The target is a BACON domain-containing protein from Bacteroidota.

Target sequence: MKTRKKKITSLFILTMISLAFTACSKDDGGSDNVPNASVHKMILKAETSGSTIHHILYGYDDEMTSVSGISETSWTSQEIVLPENASVANFTANAVGVNDASTLKLQIFIDGVLKKEEVGTGTILSVRTHHNLR

Starting antibody Fv, numbered sequentially along each chain: VH: QITLKESGPTLVKPTQTLTLTCTFSGFSLDPEFYLDSWIRQPPGKALEWLALILFEDLTTNNPSLKSRLTVTKDTSKNQVVLTMTNMDPVDTATYYCARRDAQTGFAYWGQGTLVTVSS VL: DIQMTQSPSSLSTSVGDRVTITCRASQGIRDYLAWYQQKPGKAPKLLIYEASILQSGVASRFSGSGSGTDFTFTISSLQPEDVATYFCQQDRNFPWTFGQGTKLEIK

Backbone model:
Amino acid sequence: MKTRKKKITSLFILTMISLAFTACSKDDGGSDNVPNASVHKMILKAETSGSTIHHILYGYDDEMTSVSGISETSWTSQEIVLPENASVANFTANAVGVNDASTLKLQIFIDGVLKKEEVGTGTILSVRTHHNLR
Amino acid sequence: QITLKESGPTLVKPTQTLTLTCTFSGFSLDPEFYLDSWIRQPPGKALEWLALILFEDLTTNNPSLKSRLTVTKDTSKNQVVLTMTNMDPVDTATYYCARRDAQTGFAYWGQGTLVTVSS
Amino acid sequence: DIQMTQSPSSLSTSVGDRVTITCRASQGIRDYLAWYQQKPGKAPKLLIYEASILQSGVASRFSGSGSGTDFTFTISSLQPEDVATYFCQQDRNFPWTFGQGTKLEIK
């Protein structure tokens, strides 16, 4: 059994996004004979109660992407293509709460469907979540 | 590949301040991702989480120890430092530094250092 | 604080046997639970995180399950090198807390 090494890609992005997705599949085929469970598309969302997100780590299995050097109250990923052999989608964020009632919510959407939601509270907002793809 | 090593005194007297340093080496994630902690284990007893530091300045301490604990982190030196005031014989324990990212549990531990508090 | 209670506190069984250890949290922790193995004189070793996810490099005979307050750790076929103390730990709420441990021995 080979040990996988974690790969981290650092990405400094100033993101301001409200995603309005109006994706219409014009060619859905109806009776598509491939419910291709091995290929998925993921969108990740993080939202605070007015606190500041400083760091996001996301990806699948050992393939992780780091976003640091940000100062956002909310964050949304670009669309992430999950390869057919991915087994776990991961999403983590670190934020600074302004008081013990501050919140950070993480959401994982797979193929447009909300699969997981986690909420942390407090002045240390280190929230993680994952979704098993198998 | 990541290794941790605790250093500091192994014998302190009651009321003294303990300072322990954890030094990290090896390939690692970007230092901003690590949740670094001090964890102790009195002889024959359960592990007790003491404190956490995220980034270089976001900390939380176990409330049972209140203001006795200070944790600092210097990423340029790959060090995390615990300062614990007013030591007492009940604080005799093996002290571990441990590292995790936010995704997993504590995957990396130092070998531990036994600190004995006696007069 | 969230108290973590393990059962049994000790157990002695034979090589090849299935081992089951339970852990109960005093309040809900979702799947924010890890299992550690500790051999005498050594630091803990992470086996399982998020209740059921096997840490990289850990043998597949180890597994975990549960959510909320009740969790189970299983060794499907006990090996001689599995003699150790096993701890659960919650990381849902500060202070993060450990179970008191289960000492596993071989007959």
């Amino acid at each position: 059994m080979k040990t996988r090494k974690k790969k981290i890609t650092s990405l400094f992005i100033l993101t301001m996004i409200s995603l309005a997705f109006t994706a219409c599949s014009k060619d859905d085929g109806g009776s598509d004979n491939v419910p291709n469970a091995s290929v998925h598309k993921m969108i990740l969302k993080a939202e605070t109660s007015g606190s500041t997100i400083h760091h996001i780590l996301y990806g699948y299995d050992d393939e992780m992407t780091s976003v640091s050097g940000i100062s956002e109250t909310s964050w949304t990923s670009q669309e992430i293509v999950l390869p057919e052999n991915a087994s776990v989608a991961n999403f983590t964020a670190n934020a600074v709460g302004v008081n013990d009632a501050s919140t950070l919510k993480l959401q994982i959407f797979i193929d447009g469907v909300l699969k997981k939601e986690e909420v942390g509270t407090g002045t240390i907002l280190s929230v993680r979540t994952h979704h098993n793809l198998r | 590949q990541i290794t941790l090593k605790e250093s500091g005194p192994t014998l302190v007297k009651p009321t003294q301040t303990l300072t322990l340093t954890c030094t990290f080496s090896g390939f690692s994630l970007d230092p901003e991702f690590y949740l670094d902690s001090w964890i102790r284990q009195p002889p024959g007893k359960a592990l007790e989480w003491l404190a956490l530091i995220l980034f270089e300045d976001l900390t939380t301490n176990n409330p049972s120890l209140k203001s006795r604990l200070t944790v600092t982190k210097d990423t340029s030196k790959n060090q995390v430092v615990l300062t614990m005031t007013n030591m007492d014989p009940v604080d005799t324990a093996t002290y571990y530094c441990a590292r995790r990212d936010a995704q997993t549990g504590f995957a990396y531990w130092g070998q531990g250092t036994l600190v004995t508090v006696s007069s | 604080d969230i108290q973590m209670t393990q059962s049994p506190s000790s157990l002695s069984t034979s090589v090849g046997d299935r081992v089951t250890i339970t852990c109960r949290a005093s309040q809900g922790i979702r799947d924010y639970l890890a299992w550690y193995q500790q051999k005498p004189g050594k630091a803990p070793k992470l086996l399982i995180y998020e209740a059921s996810i096997l840490q990289s490099g850990v043998a597949s005979r180890f597994s975990g399950s549960g959510s909320g307050t009740d969790f189970t750790f299983t060794i499907s076929s006990l090996q001689p090198e599995d003699v150790a103390t096993y701890f659960c730990q919650q990381d849902r709420n500060f202070p993060w807390t450990f179970g008191q441990g289960t000492k596993l021995e071989i007959k």

All structures and binding outcomes described here are computed predictions, not measurements.

## Round 1: Serine and arginine

What happens with heavy-chain F33S + light-chain D91R? The pair scores below the starting design, which remains the baseline. Originally, heavy-chain F33 rests against target H55 and L57, and light-chain D91 forms a salt bridge with target R128. The variant cannot be placed reliably; lost packing and charge repulsion are both plausible causes.

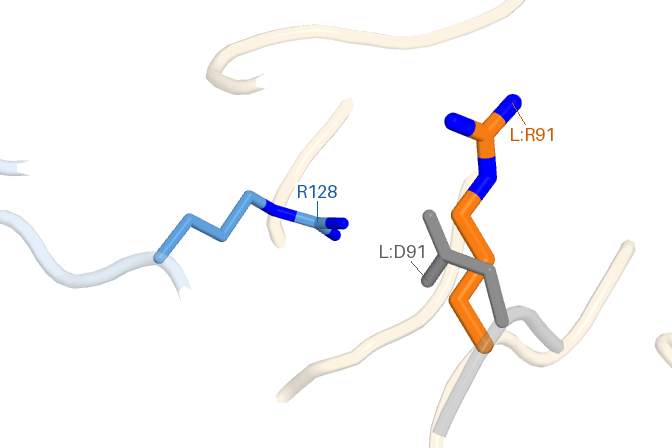
Light-chain D91R near target R128, overlaid on the earlier pose, with the old side chain gray, the new one orange and the target blue. Each close-up shows one of several predicted models, with close polar atoms joined by dashes; some don't hold up in repeat predictions, and the text doesn't count them.

## Round 2: A neutral side chain in CDR-L3

How does light-chain D91S fare alone? It is predicted to bind worse and is dropped. No dependable pose emerges. Serine brings no repelling charge, so losing the salt bridge to target R128 seems costly in itself.

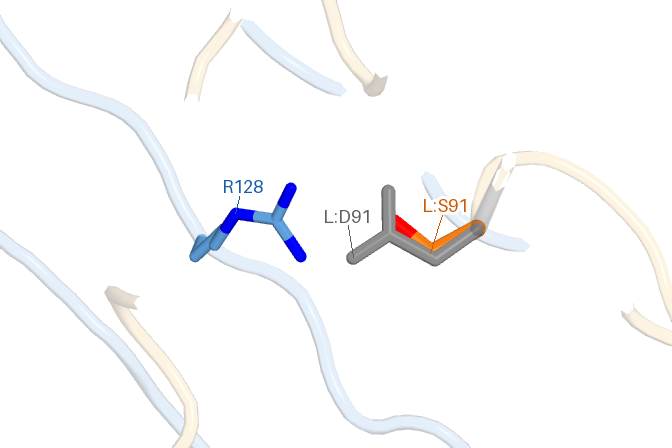
Light-chain D91S near target R128, overlaid on the earlier pose.

## Round 3: Glycine and histidine

What does light-chain E50G + R92H do? It scores level with the baseline and is not kept. In CDR-L2, E50 makes a salt bridge to target R128 and a hydrogen bond to H130, whereas glycine only grazes H130. In CDR-L3, histidine loses R92's faint contact with target V119. The pose shifts, and the contacts do not explain why these losses are tolerated.

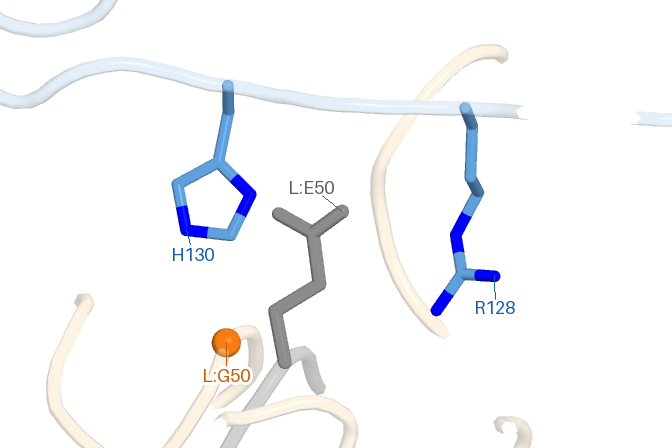
Light-chain E50G with target R128 and H130.

## Round 4: Replacing aromatic rings

How does heavy-chain F33V + light-chain Y32R compare? It scores below the baseline, which stands. Gone are the CDR-H1 ring against target H55 and L57 and the CDR-L1 tyrosine that hydrogen-bonds to target E118 and the R128 backbone. The variant's placement is uncertain, and either mutation could be responsible.

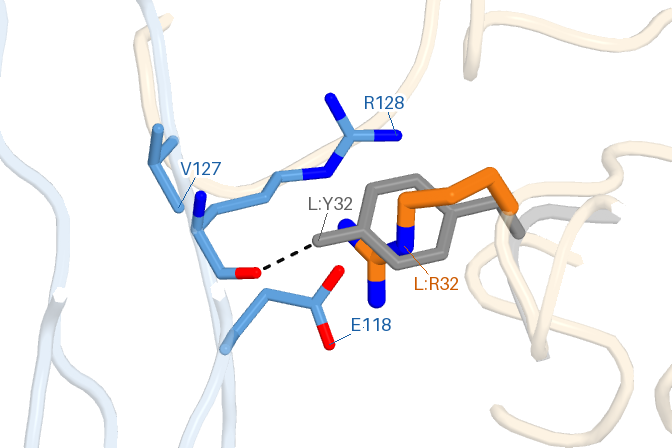
Light-chain Y32R with target E118, V127 and R128.

## Round 5: Lysine in CDR-H2

What follows from heavy-chain T60K? The variant is predicted to bind better and becomes the baseline. Threonine lies against target I124, while lysine only brushes T123 and I124. The pose moves, and heavy-chain L54 loses its packing on target N94. These contacts offer no clear reason for the gain.

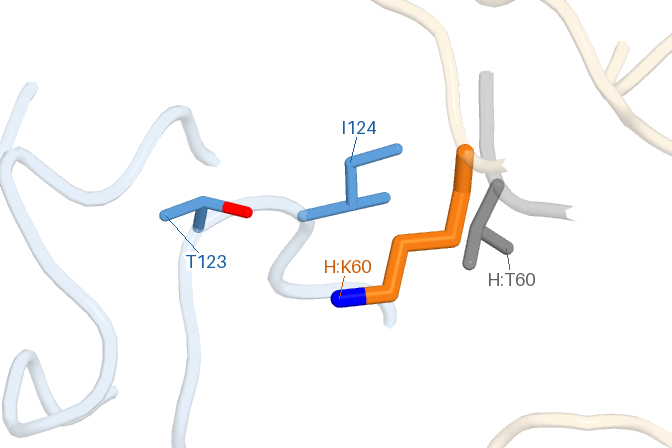
Heavy-chain T60K with target T123 and I124.

## Round 6: Phenylalanine in CDR-L2

Does light-chain L54F make a difference? It scores about the same, so leucine stays. Leucine has no consistent target contact, and phenylalanine scarcely reaches target R4, suggesting a peripheral position. In the shifted pose, light-chain R30 gains a hydrogen bond to the target E117 backbone without evident benefit.

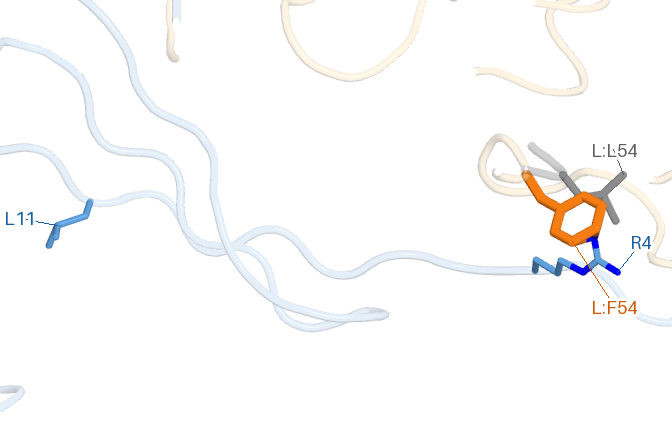
Light-chain L54F with target R4 and L11.

## Round 7: A pair in CDR-L1

Where does light-chain R30Y + Y32L land? It scores far below the baseline and is discarded. The mutations remove R30's salt bridge to target E118 and Y32's hydrogen bonds to E118 and the R128 backbone. No reliable pose remains, probably because this acidic spot needs polar partners, though the two effects cannot be separated.

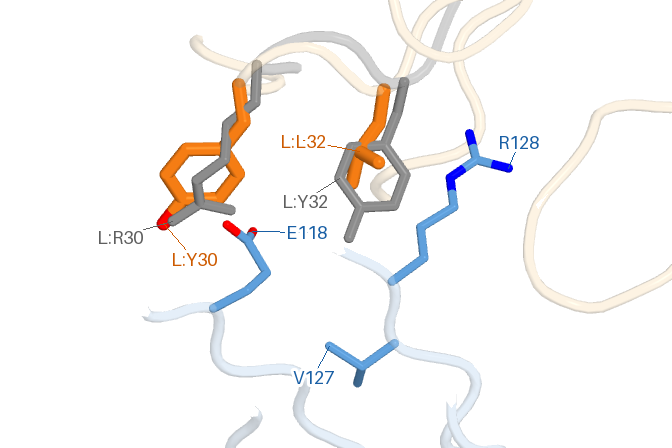
Light-chain R30Y + Y32L with target E118, V127 and R128.

## Round 8: Lysine in CDR-L1

What about light-chain Y32K? It is predicted to bind far better and is carried forward. Lysine replaces the hydrogen bond to target E118 with a salt bridge and preserves the bond to the R128 backbone. As the pose adjusts, light-chain R30 also bonds to the target E117 backbone.

Charge pairing likely helps. Arginine is positive too, so the result in round 4 may reflect its different shape or the accompanying heavy-chain F33V.

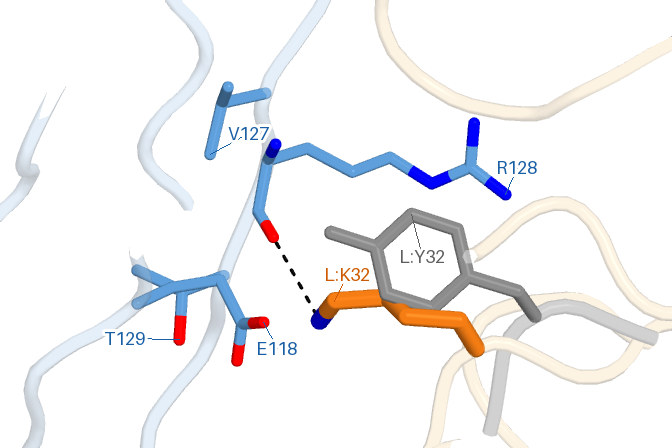
Light-chain Y32K with target E118, V127, R128 and T129.

## Round 9: Tyrosine in CDR-L2

How does the design respond to light-chain E50Y? It scores far below the baseline, so glutamate stays. Tyrosine still lies against target H130 but loses the hydrogen bond to it and the salt bridge to R128. The altered pose also presses heavy-chain R100 against the like-charged target R128. Since glycine is tolerated in round 3, albeit in a different background, the ring's bulk is a likelier cause than lost charge alone.

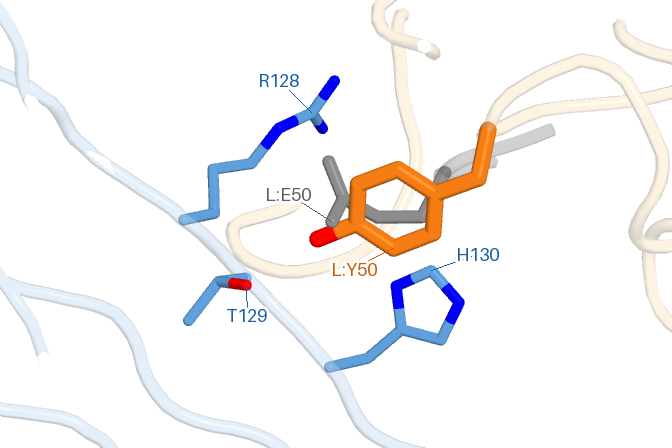
Light-chain E50Y with target R128, T129 and H130.

## Round 10: Serine in CDR-H3

What is the effect of heavy-chain Q103S? Predicted binding is essentially unchanged, and glutamine is retained. It packs against target L57 and M64, while serine only skims L57, T92 and R128. New packing of heavy-chain L35 on target S126 may help offset this and losses elsewhere.

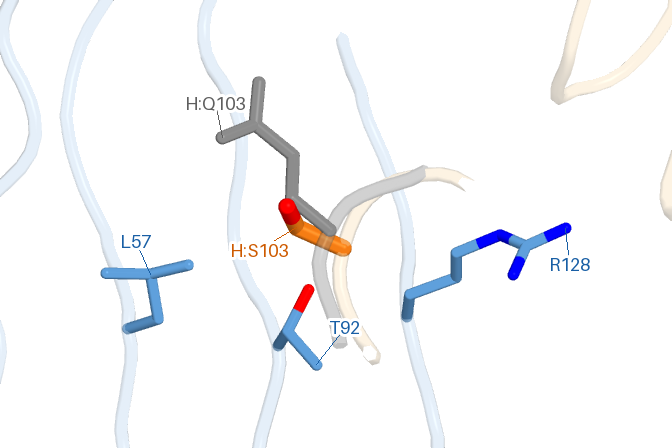
Heavy-chain Q103S with target L57, T92 and R128, the old binder overlaid on the new pose.

## Round 11: Glutamate and alanine

How does heavy-chain P31E + L54A turn out? The pair scores above the baseline and replaces it. In CDR-H1, proline has no stable contact and glutamate barely reaches target K6. In CDR-H2, position 54 switches from target H54 to I124. Neighbouring heavy-chain F55 leaves target H54 and settles against H55, N94 and A95. The smaller alanine may permit this repacking, but neither mutation is tested alone.

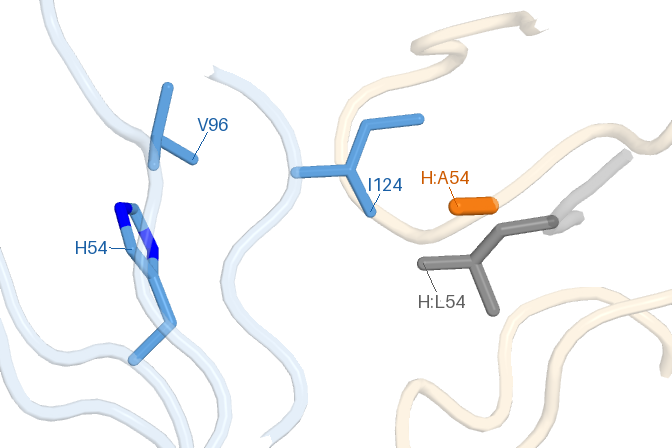
Heavy-chain L54A with target H54, V96 and I124.

## Round 12: A longer acid

Does light-chain D31E, in CDR-L1, change anything? It roughly ties with the baseline and is left out. Both acids form a salt bridge with target K116 while sitting near the like-charged E118. Glutamate adds packing on target H130, but light-chain R30 now lies near the positive target K116, perhaps cancelling the benefit.

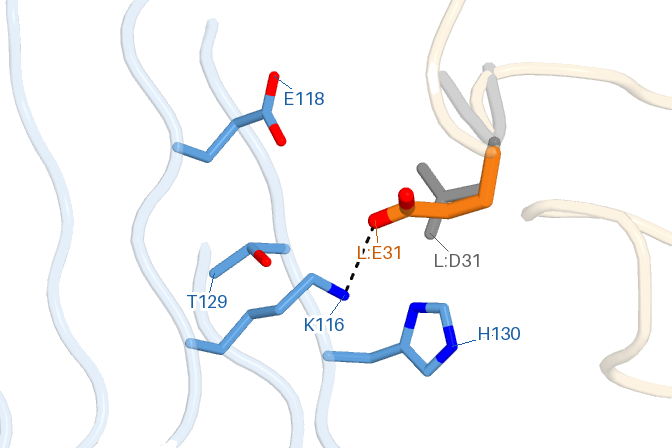
Light-chain D31E with target K116, E118, T129 and H130.

## Round 13: Histidine in CDR-H1

What comes of heavy-chain E32H? It is predicted to bind about as well, and the baseline holds. Either residue packs against target H55 and makes a backbone hydrogen bond to N94, which suggests that negative charge matters little here.

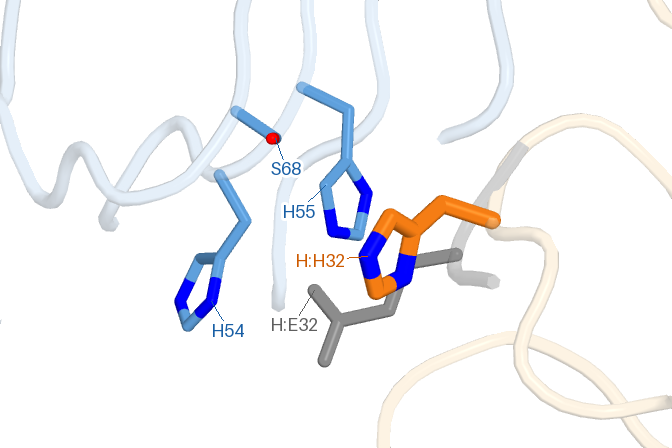
Heavy-chain E32H with target H54, H55 and S68.

## Round 14: Serine and leucine

How does heavy-chain A102S + light-chain I53L perform? It is predicted to bind better, and both mutations join the baseline. In CDR-H3, alanine makes only glancing contacts, whereas serine hydrogen-bonds to target N94 and S126. In CDR-L2, leucine keeps isoleucine's packing on target H130 and also reaches V88. The polar match, the added hydrophobic contact or both could account for the gain.

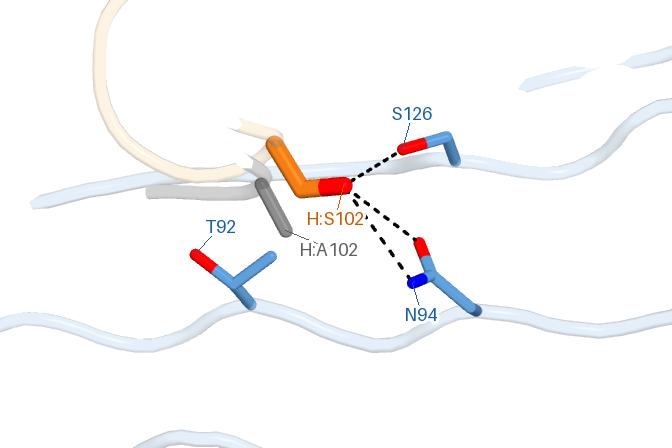
Heavy-chain A102S with target T92, N94 and S126.

## Round 15: A shorter acid

What does light-chain E50D bring? It scores on a par with the baseline and is not adopted. Aspartate keeps the salt bridge to target R128 and the hydrogen bond to H130, so either acid appears to fit. Light-chain K32 loses its salt bridge to target E118, and heavy-chain T104 its backbone bond to target R128, at no apparent cost.

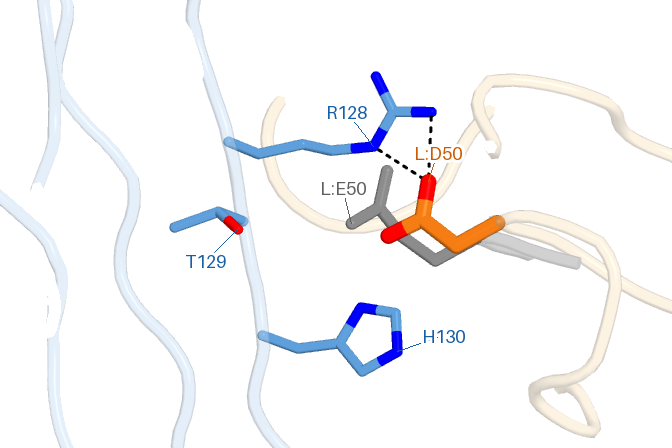
Light-chain E50D with target R128, T129 and H130.

## What the predictions favor

The best design carries heavy-chain P31E + L54A + T60K + A102S and light-chain Y32K + I53L. It is predicted to bind far better than the start, with a confidently modelled interface.

Final sequence: VH: QITLKESGPTLVKPTQTLTLTCTFSGFSLDEEFYLDSWIRQPPGKALEWLALIAFEDLTKNNPSLKSRLTVTKDTSKNQVVLTMTNMDPVDTATYYCARRDSQTGFAYWGQGTLVTVSS VL: DIQMTQSPSSLSTSVGDRVTITCRASQGIRDKLAWYQQKPGKAPKLLIYEASLLQSGVASRFSGSGSGTDFTFTISSLQPEDVATYFCQQDRNFPWTFGQGTKLEIK

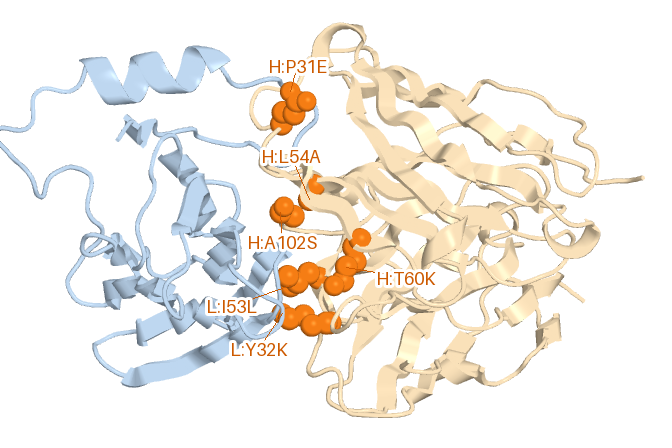
The final complex, with the target pale blue, the binder pale orange and side chains that differ from the start as orange spheres.

The predictions favor a light chain that complements the charges on the target's strands. Target E118 pairs with light-chain R30 and K32, the lysine being the best-supported single gain. Target R128 pairs with light-chain D91 and an acid of either length at light-chain position 50, while light-chain L53 covers target V88 and H130.

On the heavy chain, they favor hydrophobic packing: F33 against target H55, I56 and L57, and A54, F55 and L58 around target I124. The small hydroxyl side chain of heavy-chain S102 suits target N94 and S126. These preferences rest on modelled contacts and paired mutations, whereas heavy-chain K60 helps alone for an unclear reason.

The predictions argue against removing the acid at light-chain 91, placing a bulky ring at light-chain 50, or stripping target E118 of its charged and hydrogen-bonding partners. Replacing heavy-chain F33 also looks risky, though it is never tested alone.